# Reading a minibinder's interface with a DUF1428 protein

The target is a DUF1428 domain-containing protein. Its binding site combines a stretch of β-sheet with neighboring helices and loops, and mixes aromatic side chains and methionines with polar and charged groups.

Target sequence: MYVQGFVIPVPEGNREAYREIAEKFWAIAKDYGARAQIECWEVDVPDGESTDFRRAVKVEDGEKVVFSWVTWDDKQSCDAGHEKMMADERMQTQFGNPDGSDMPFDGKRMIFGGFEPIVWKEA

The binder is a 63-residue miniprotein with three helices, of which the first and third make most of the contacts.

Starting binder: NDAPKFLNPFLLRLLIFLMFRAVNSDDDDPLSRLARSAHRRYESGEITAYQAFMELAEFLKRQ

Predicted starting complex, target first:
């Protein structure tokens, strides 16, 4: 299993706009091998002494943190899925203004990476 | 004045993934060459993130 993780600062007033584009992404990603997508809105994210989720993405006043991940069977299926999604016309037609002027958040402060689950449990 | 143009975060996820893969590879296939070129031009400010995304997307559609 391979996990893409994301931490994203989102203006609080843009929560619904973020949810909508996340659902549009899933509608495409599931066709190309994504196994799960989870988008978490900040509820109780504490300030740390050394670091925390909010500092990691330089949260500004009026913003909340999204903690997000997408799961894939393996890195190879993730890689292939991304190439195919990029060619899918829905990625160009369903995500708002093409120049990004209506973006619900500052994409430059998003952090992300790829992870191997070393423990995975479900109750 | 003109606001900075940003790629949608979900489109940015796709673009960054392909560009990082190509930059970390010596592969000489046409996709990898285009991705490295688009990355350089994006980083230098010659093109926007959306323009880089569209170049790669159009190339992949033609495959």
């Amino acid at each position: 299993m391979y996990v893409q993780g994301f931490v994203i600062p989102v203006p609080e007033g843009n929560r619904e706009a973020y949810r909508e584009i996340a659902e549009k992404f899933w509608a495409i990603a599931k066709d190309y091998g994504a196994r799960a997508q989870i988008e978490c809105w900040e509820v109780d994210v504490p300030d740390g002494e050394s670091t925390d989720f909010r500092r990691a993405v330089k949260v500004e006043d009026g913003e909340k943190v999204v903690f997000s991940w997408v799961t894939w069977d393996d890195k190879q299926s993730c890689d292939a899925g991304h190439e195919k999604m990029m060619a899918d016309e829905r990625m160009q037609t369903q995500f708002g203004n093409p120049d990004g002027s209506d973006m619900p958040f500052d994409g430059k402060r998003m952090i992300f990476g790829g992870f191997e689950p070393i423990v995975w449990k479900e109750a | 004045n003109d606001a900075p143009k940003f790629l949608n975060p979900f489109l940015l996820r796709l673009l960054i993934f392909l560009m990082f893969r190509a930059v970390n590879s010596d592969d000489d296939d046409p996709l990898s060459r285009l991705a490295r070129s688009a990355h350089r031009r994006y980083e230098s400010g010659e093109i926007t993130a959306y323009q880089a995304f569209m170049e790669l997307a159009e190339f992949l559609k033609r495959q």

Every complex here is a computed model, and every binding outcome is a prediction rather than a measurement. Each trial makes one or two substitutions in the parent, meaning the best design so far, and is compared with it.

## Contacts along helices 1 and 3

In trial 1, the F17P form of the binder is predicted to grip the target less tightly. Binder F17, in helix 1, rests against target D79 and H82. The variant cannot be placed reliably, but proline removes the ring and a backbone hydrogen bond donor, so it probably harms both packing and helix.

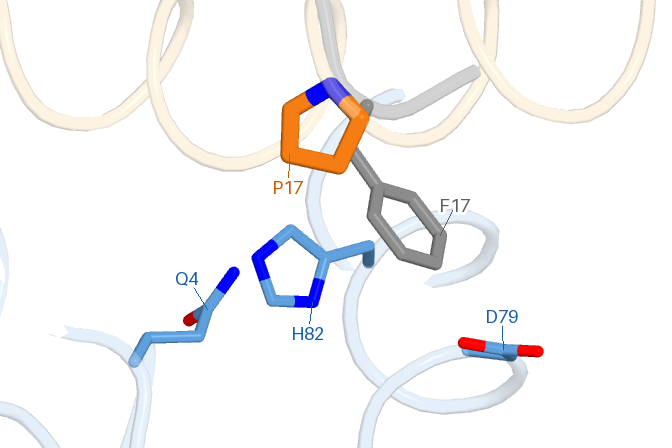
F17P laid onto the parent's pose near target Q4, D79 and H82, with the old side chain in gray, the new one in orange and target residues in blue. Here and below, any dashes link polar atoms that lie close in one sampled model; some don't hold up in repeat predictions, and the text doesn't count them.

Trial 2 tests L60N, and the predicted verdict is a loss. From helix 3, the leucine touches target E83, M86 and A87. Again the variant's pose is uncertain, though a polar amide is plausibly a poor partner for methionine and alanine.

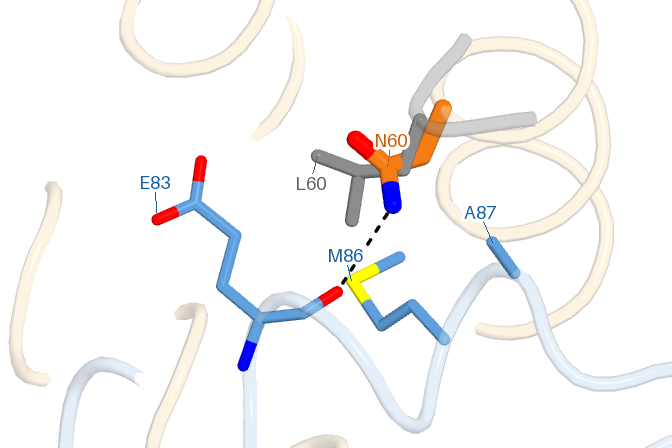
L60N beside target E83, M86 and A87.

In trial 3, predicted affinity for the L11Q variant goes up sharply. The helix 1 leucine lies against target M91 and F95, whereas glutamine forms a hydrogen bond to the backbone of M91. The likely lesson is that even a greasy patch offers polar backbone groups, which leucine cannot satisfy. This variant becomes the parent.

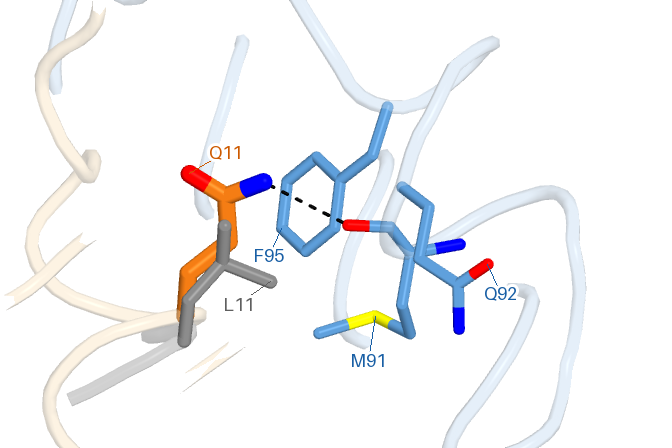
L11Q beside target M91, Q92 and F95.

Trial 4 evaluates R13L with K61N, and the result is modelled as a far looser binder than the parent. Binder R13 forms a salt bridge with target E39, hydrogen bonds to Y18 and S68, and touches the target's F6 and M110. Binder K61 pairs with target E89 and also contacts A87 and Q92. No dependable pose emerges; losing both positive charges is a plausible cause, but their shares cannot be separated.

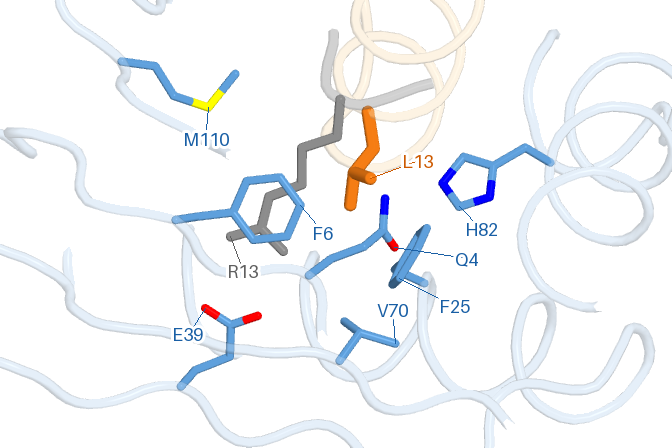
R13L laid onto the parent's pose, among target residues including F6, E39 and M110.

In trial 5, the form carrying L15G and I16P is expected to hold the target much less tightly. Glycine gives up a faint contact with target M86, while proline keeps the isoleucine's contact with target F112 but loses M110. Contacts also shift at the start of helix 1, suggesting that two adjacent poor helix formers disturb the whole segment.

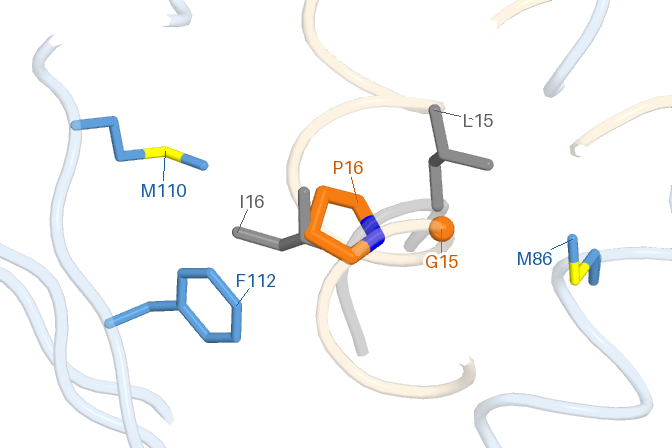
L15G and I16P near target M86, M110 and F112.

## The N-terminal loop and the central interface

Trial 6 tries F6K in the binder's opening loop, and the computed verdict is neutral. The phenylalanine only grazes target D99, and the lysine only grazes N97. Binder K5 picks up target P98, but the parent stays.

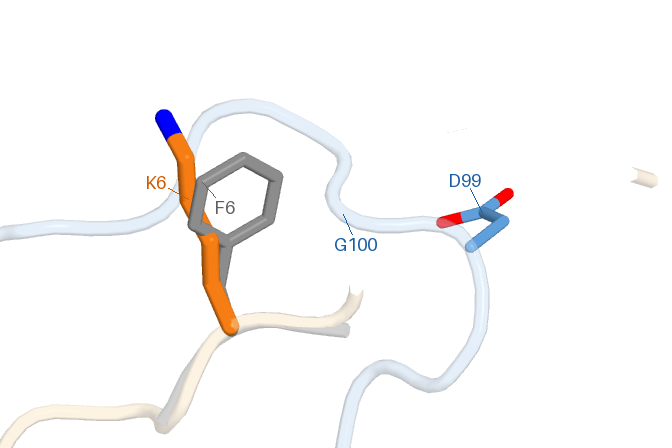
Binder F6K near target D99 and G100.

Trial 7 combines L56I and L60S, and predicted affinity falls steeply. Both helix 3 positions still reach target M86, but position 60 trades E83 for A87, and binder A57 loses M86. New contacts from binder L18 and R21 do not compensate. A small polar residue at 60 may be the trouble, as trial 2 suggests, although the β-branched isoleucine could contribute.

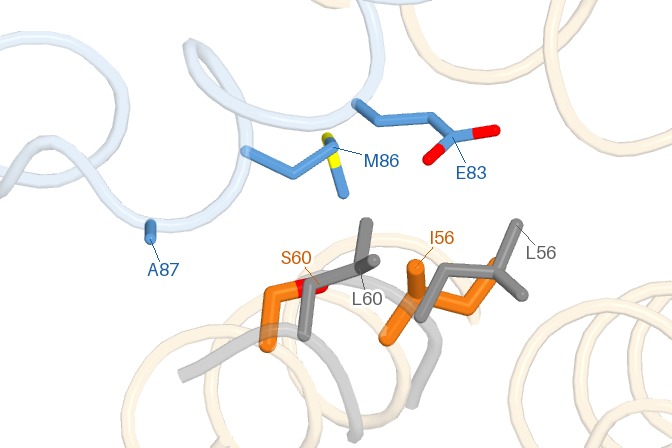
L56I and L60S beside target E83, M86 and A87.

Trial 8 evaluates R13N alone, giving a far looser predicted binder. Asparagine finds hydrogen bonds to target Q4 and H82, but gives up those to Y18 and S68, along with the E39 salt bridge. Polarity alone seems insufficient: this site appears to need arginine's reach and charge.

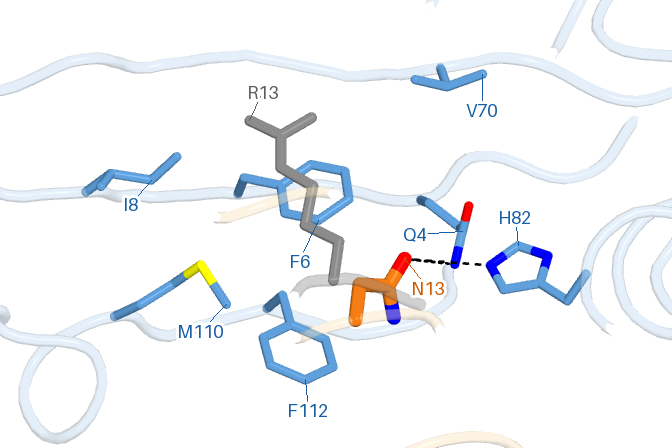
R13N among target residues including Q4, F6, H82 and F112.

In trial 9, the I16Y form is predicted to grip more tightly. Tyrosine keeps the isoleucine's contacts with target M110 and F112 and extends to G107. A broad ring probably covers this surface better, since glycine leaves the target's backbone accessible. I16Y joins L11Q in the parent.

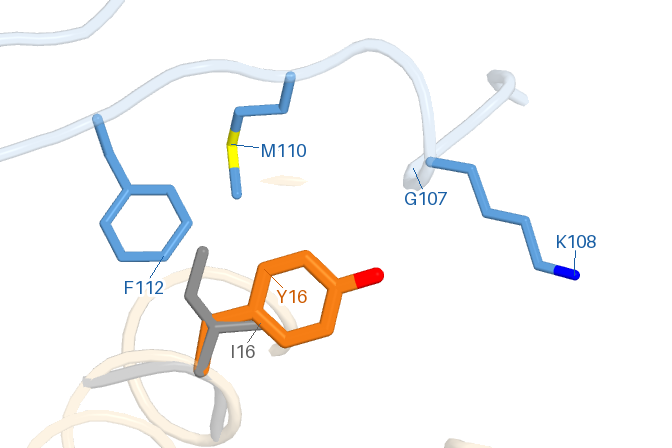
I16Y beside target G107, K108, M110 and F112.

Trial 10 tests K5R, with a neutral predicted verdict. The loop lysine scarcely reaches target D99, and arginine finds no lasting partner. Some helix 3 contacts with target M91 and Q92 drop away at no apparent cost, and the parent is kept.

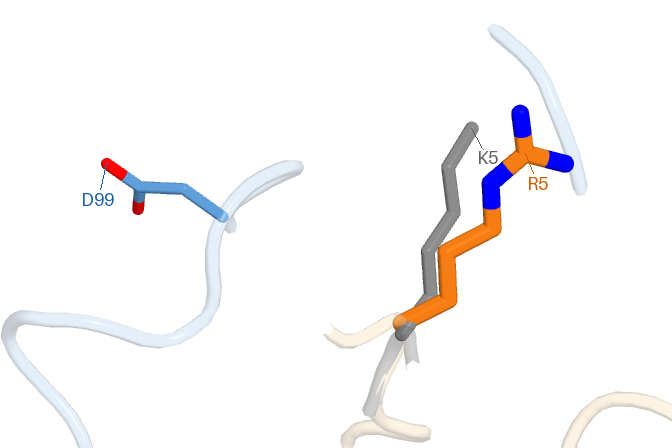
K5R near target D99.

## The aromatic side of helix 1 and the rim

In trial 11, predicted affinity for the variant with F6K and F17Y goes up. Binder position 6 just brushes target G100 either way. Tyrosine at 17 preserves the ring's packing against target C78, D79 and H82 and adds hydrogen bonds to K75 and D79. Since F6K alone is neutral in an earlier parent, the new hydroxyl is the likely source of the gain. Both substitutions carry forward.

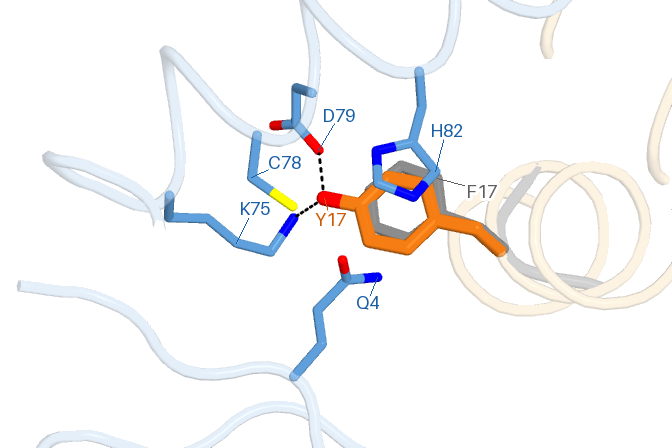
F17Y beside target Q4, K75, C78, D79 and H82.

Trial 12 evaluates Y17P, and the resulting binder is computed to be looser than the parent. Proline touches target F112 but loses the tyrosine's hydrogen bonds and its packing on the target helix. As in trial 1, strain in the binder's own helix may add to the cost.

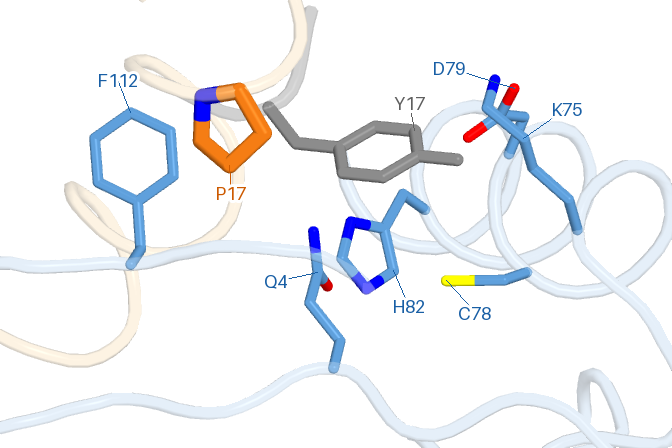
Y17P among target residues including K75, D79, H82 and F112.

In trial 13, the form with K5R and F20Y is predicted to grip just as tightly. Arginine now hydrogen bonds to the backbone of target G96 and N97 and leans on P98, which lysine only skims. Either ring at binder position 20 meets target F112. Bonds between loops may repay little more than the cost of ordering them, and neither substitution is kept.

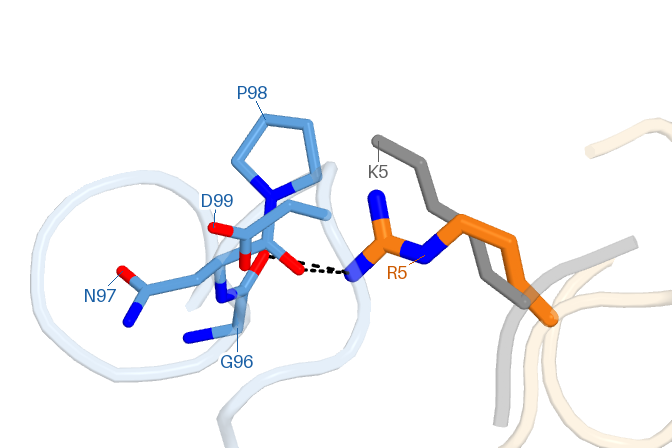
K5R beside target G96, N97, P98 and D99.

Trial 14 tests E43Q in helix 2, and the prediction is a draw. Neither side chain makes sustained contact with the target, which probably explains why removing the charge matters so little.

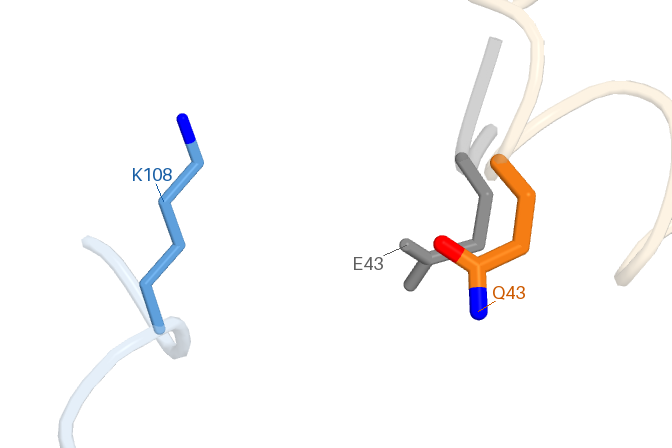
E43Q shown with target K108.

In trial 15, predicted affinity for F20Y alone stays the same. Both rings sit against target F112. Unlike the hydroxyl at binder position 17, this one gains no hydrogen bond to the target.

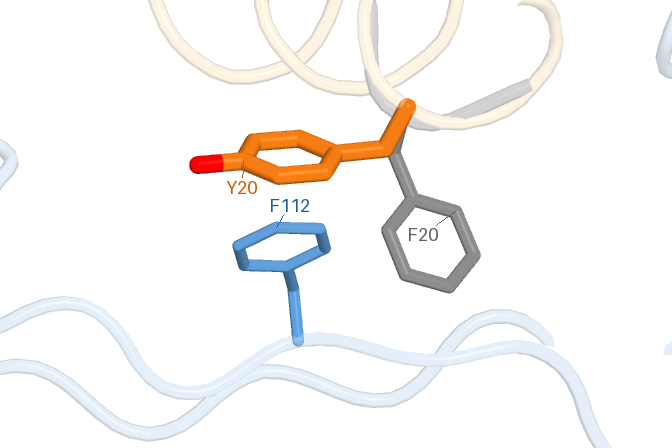
F20Y beside target F112.

Trial 16 evaluates Y16F, and the result is expected to bind as tightly as the parent. Phenylalanine covers the same target residues, G107, M110 and F112, which points to the ring as the source of the gain in trial 9. The parent keeps its tyrosine.

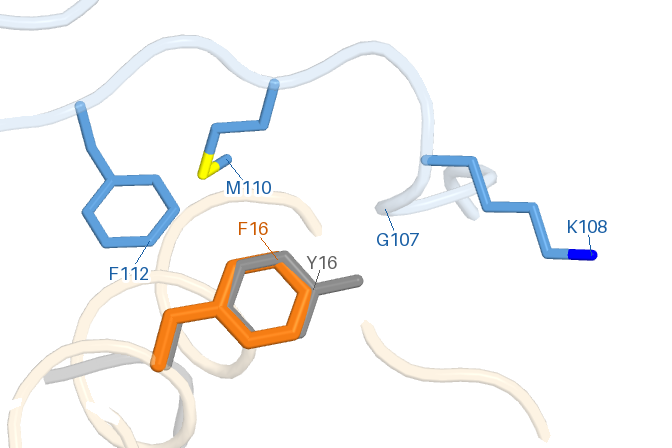
Y16F beside target G107, K108, M110 and F112.

In trial 17, the Y17E form has a weaker predicted grip. Glutamate hydrogen bonds to target Q4 and touches H82 and F112, but loses K75, C78 and D79. The missing ring probably matters, and a negative charge may be unwelcome near target D79.

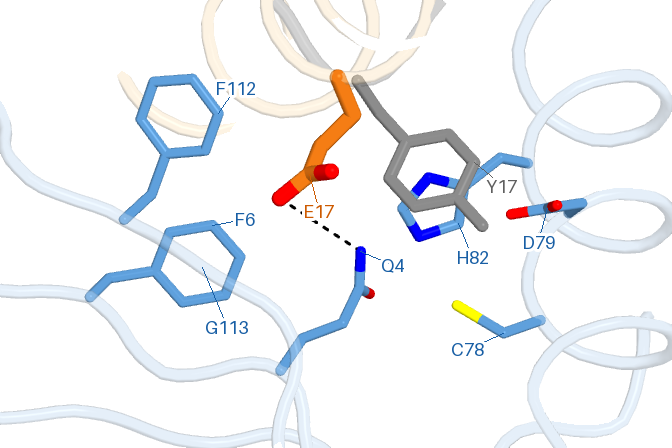
Y17E among target residues including Q4, D79, H82 and F112.

Trial 18 tests L15V, and the computed verdict is neutral. Valine settles against target M86, which leucine only grazes. The position appears peripheral enough to accept either, and the parent stands.

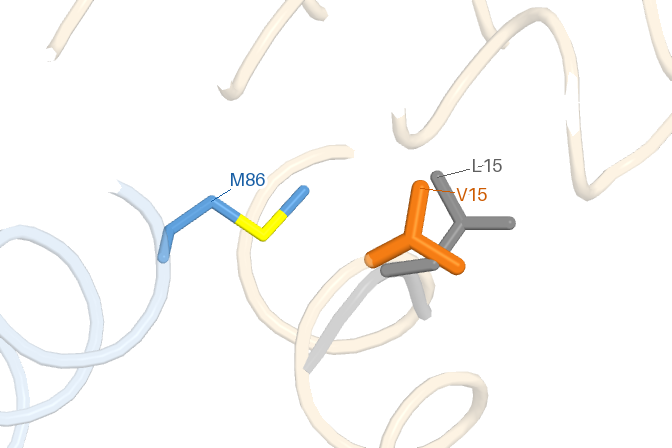
L15V beside target M86.

## The whole interface

The best design overall comes from trial 11. It carries F6K, L11Q, I16Y and F17Y, has a confidently modelled interface, and is predicted to bind far better than the starting binder.

Final binder: NDAPKKLNPFQLRLLYYLMFRAVNSDDDDPLSRLARSAHRRYESGEITAYQAFMELAEFLKRQ

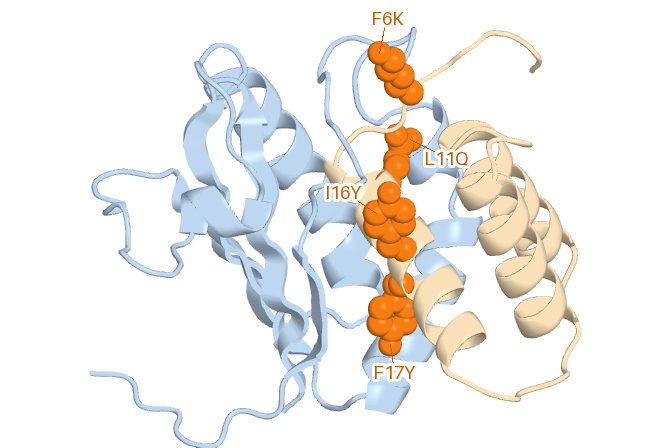
The final complex, with the target in pale blue, the binder in pale orange and side chains that differ from the start as orange spheres.

The predictions favor a helix 1 that pairs specific polar contacts with aromatic packing. Position 11 does better with glutamine, which reaches the backbone of target M91, and position 13 with arginine, which engages target E39, Y18 and S68. Position 16 prefers a ring, either tyrosine or phenylalanine, over target G107, M110 and F112. Position 17 prefers tyrosine, which both packs and hydrogen bonds to target K75 and D79.

Around these, the models favor hydrophobic cover for target M86, including leucine at binder position 60. Binder P9, F10 and L14 also pack extensively, and binder R21 pairs with target D79 and E83, though no trial tests them. The single substitutions at binder positions 5, 6, 15, 20 and 43 make little predicted difference. The changes to avoid, by these predictions, are proline in the middle of helix 1, a shorter uncharged residue at 13, loss of the ring at 17 and a small polar side chain at 60.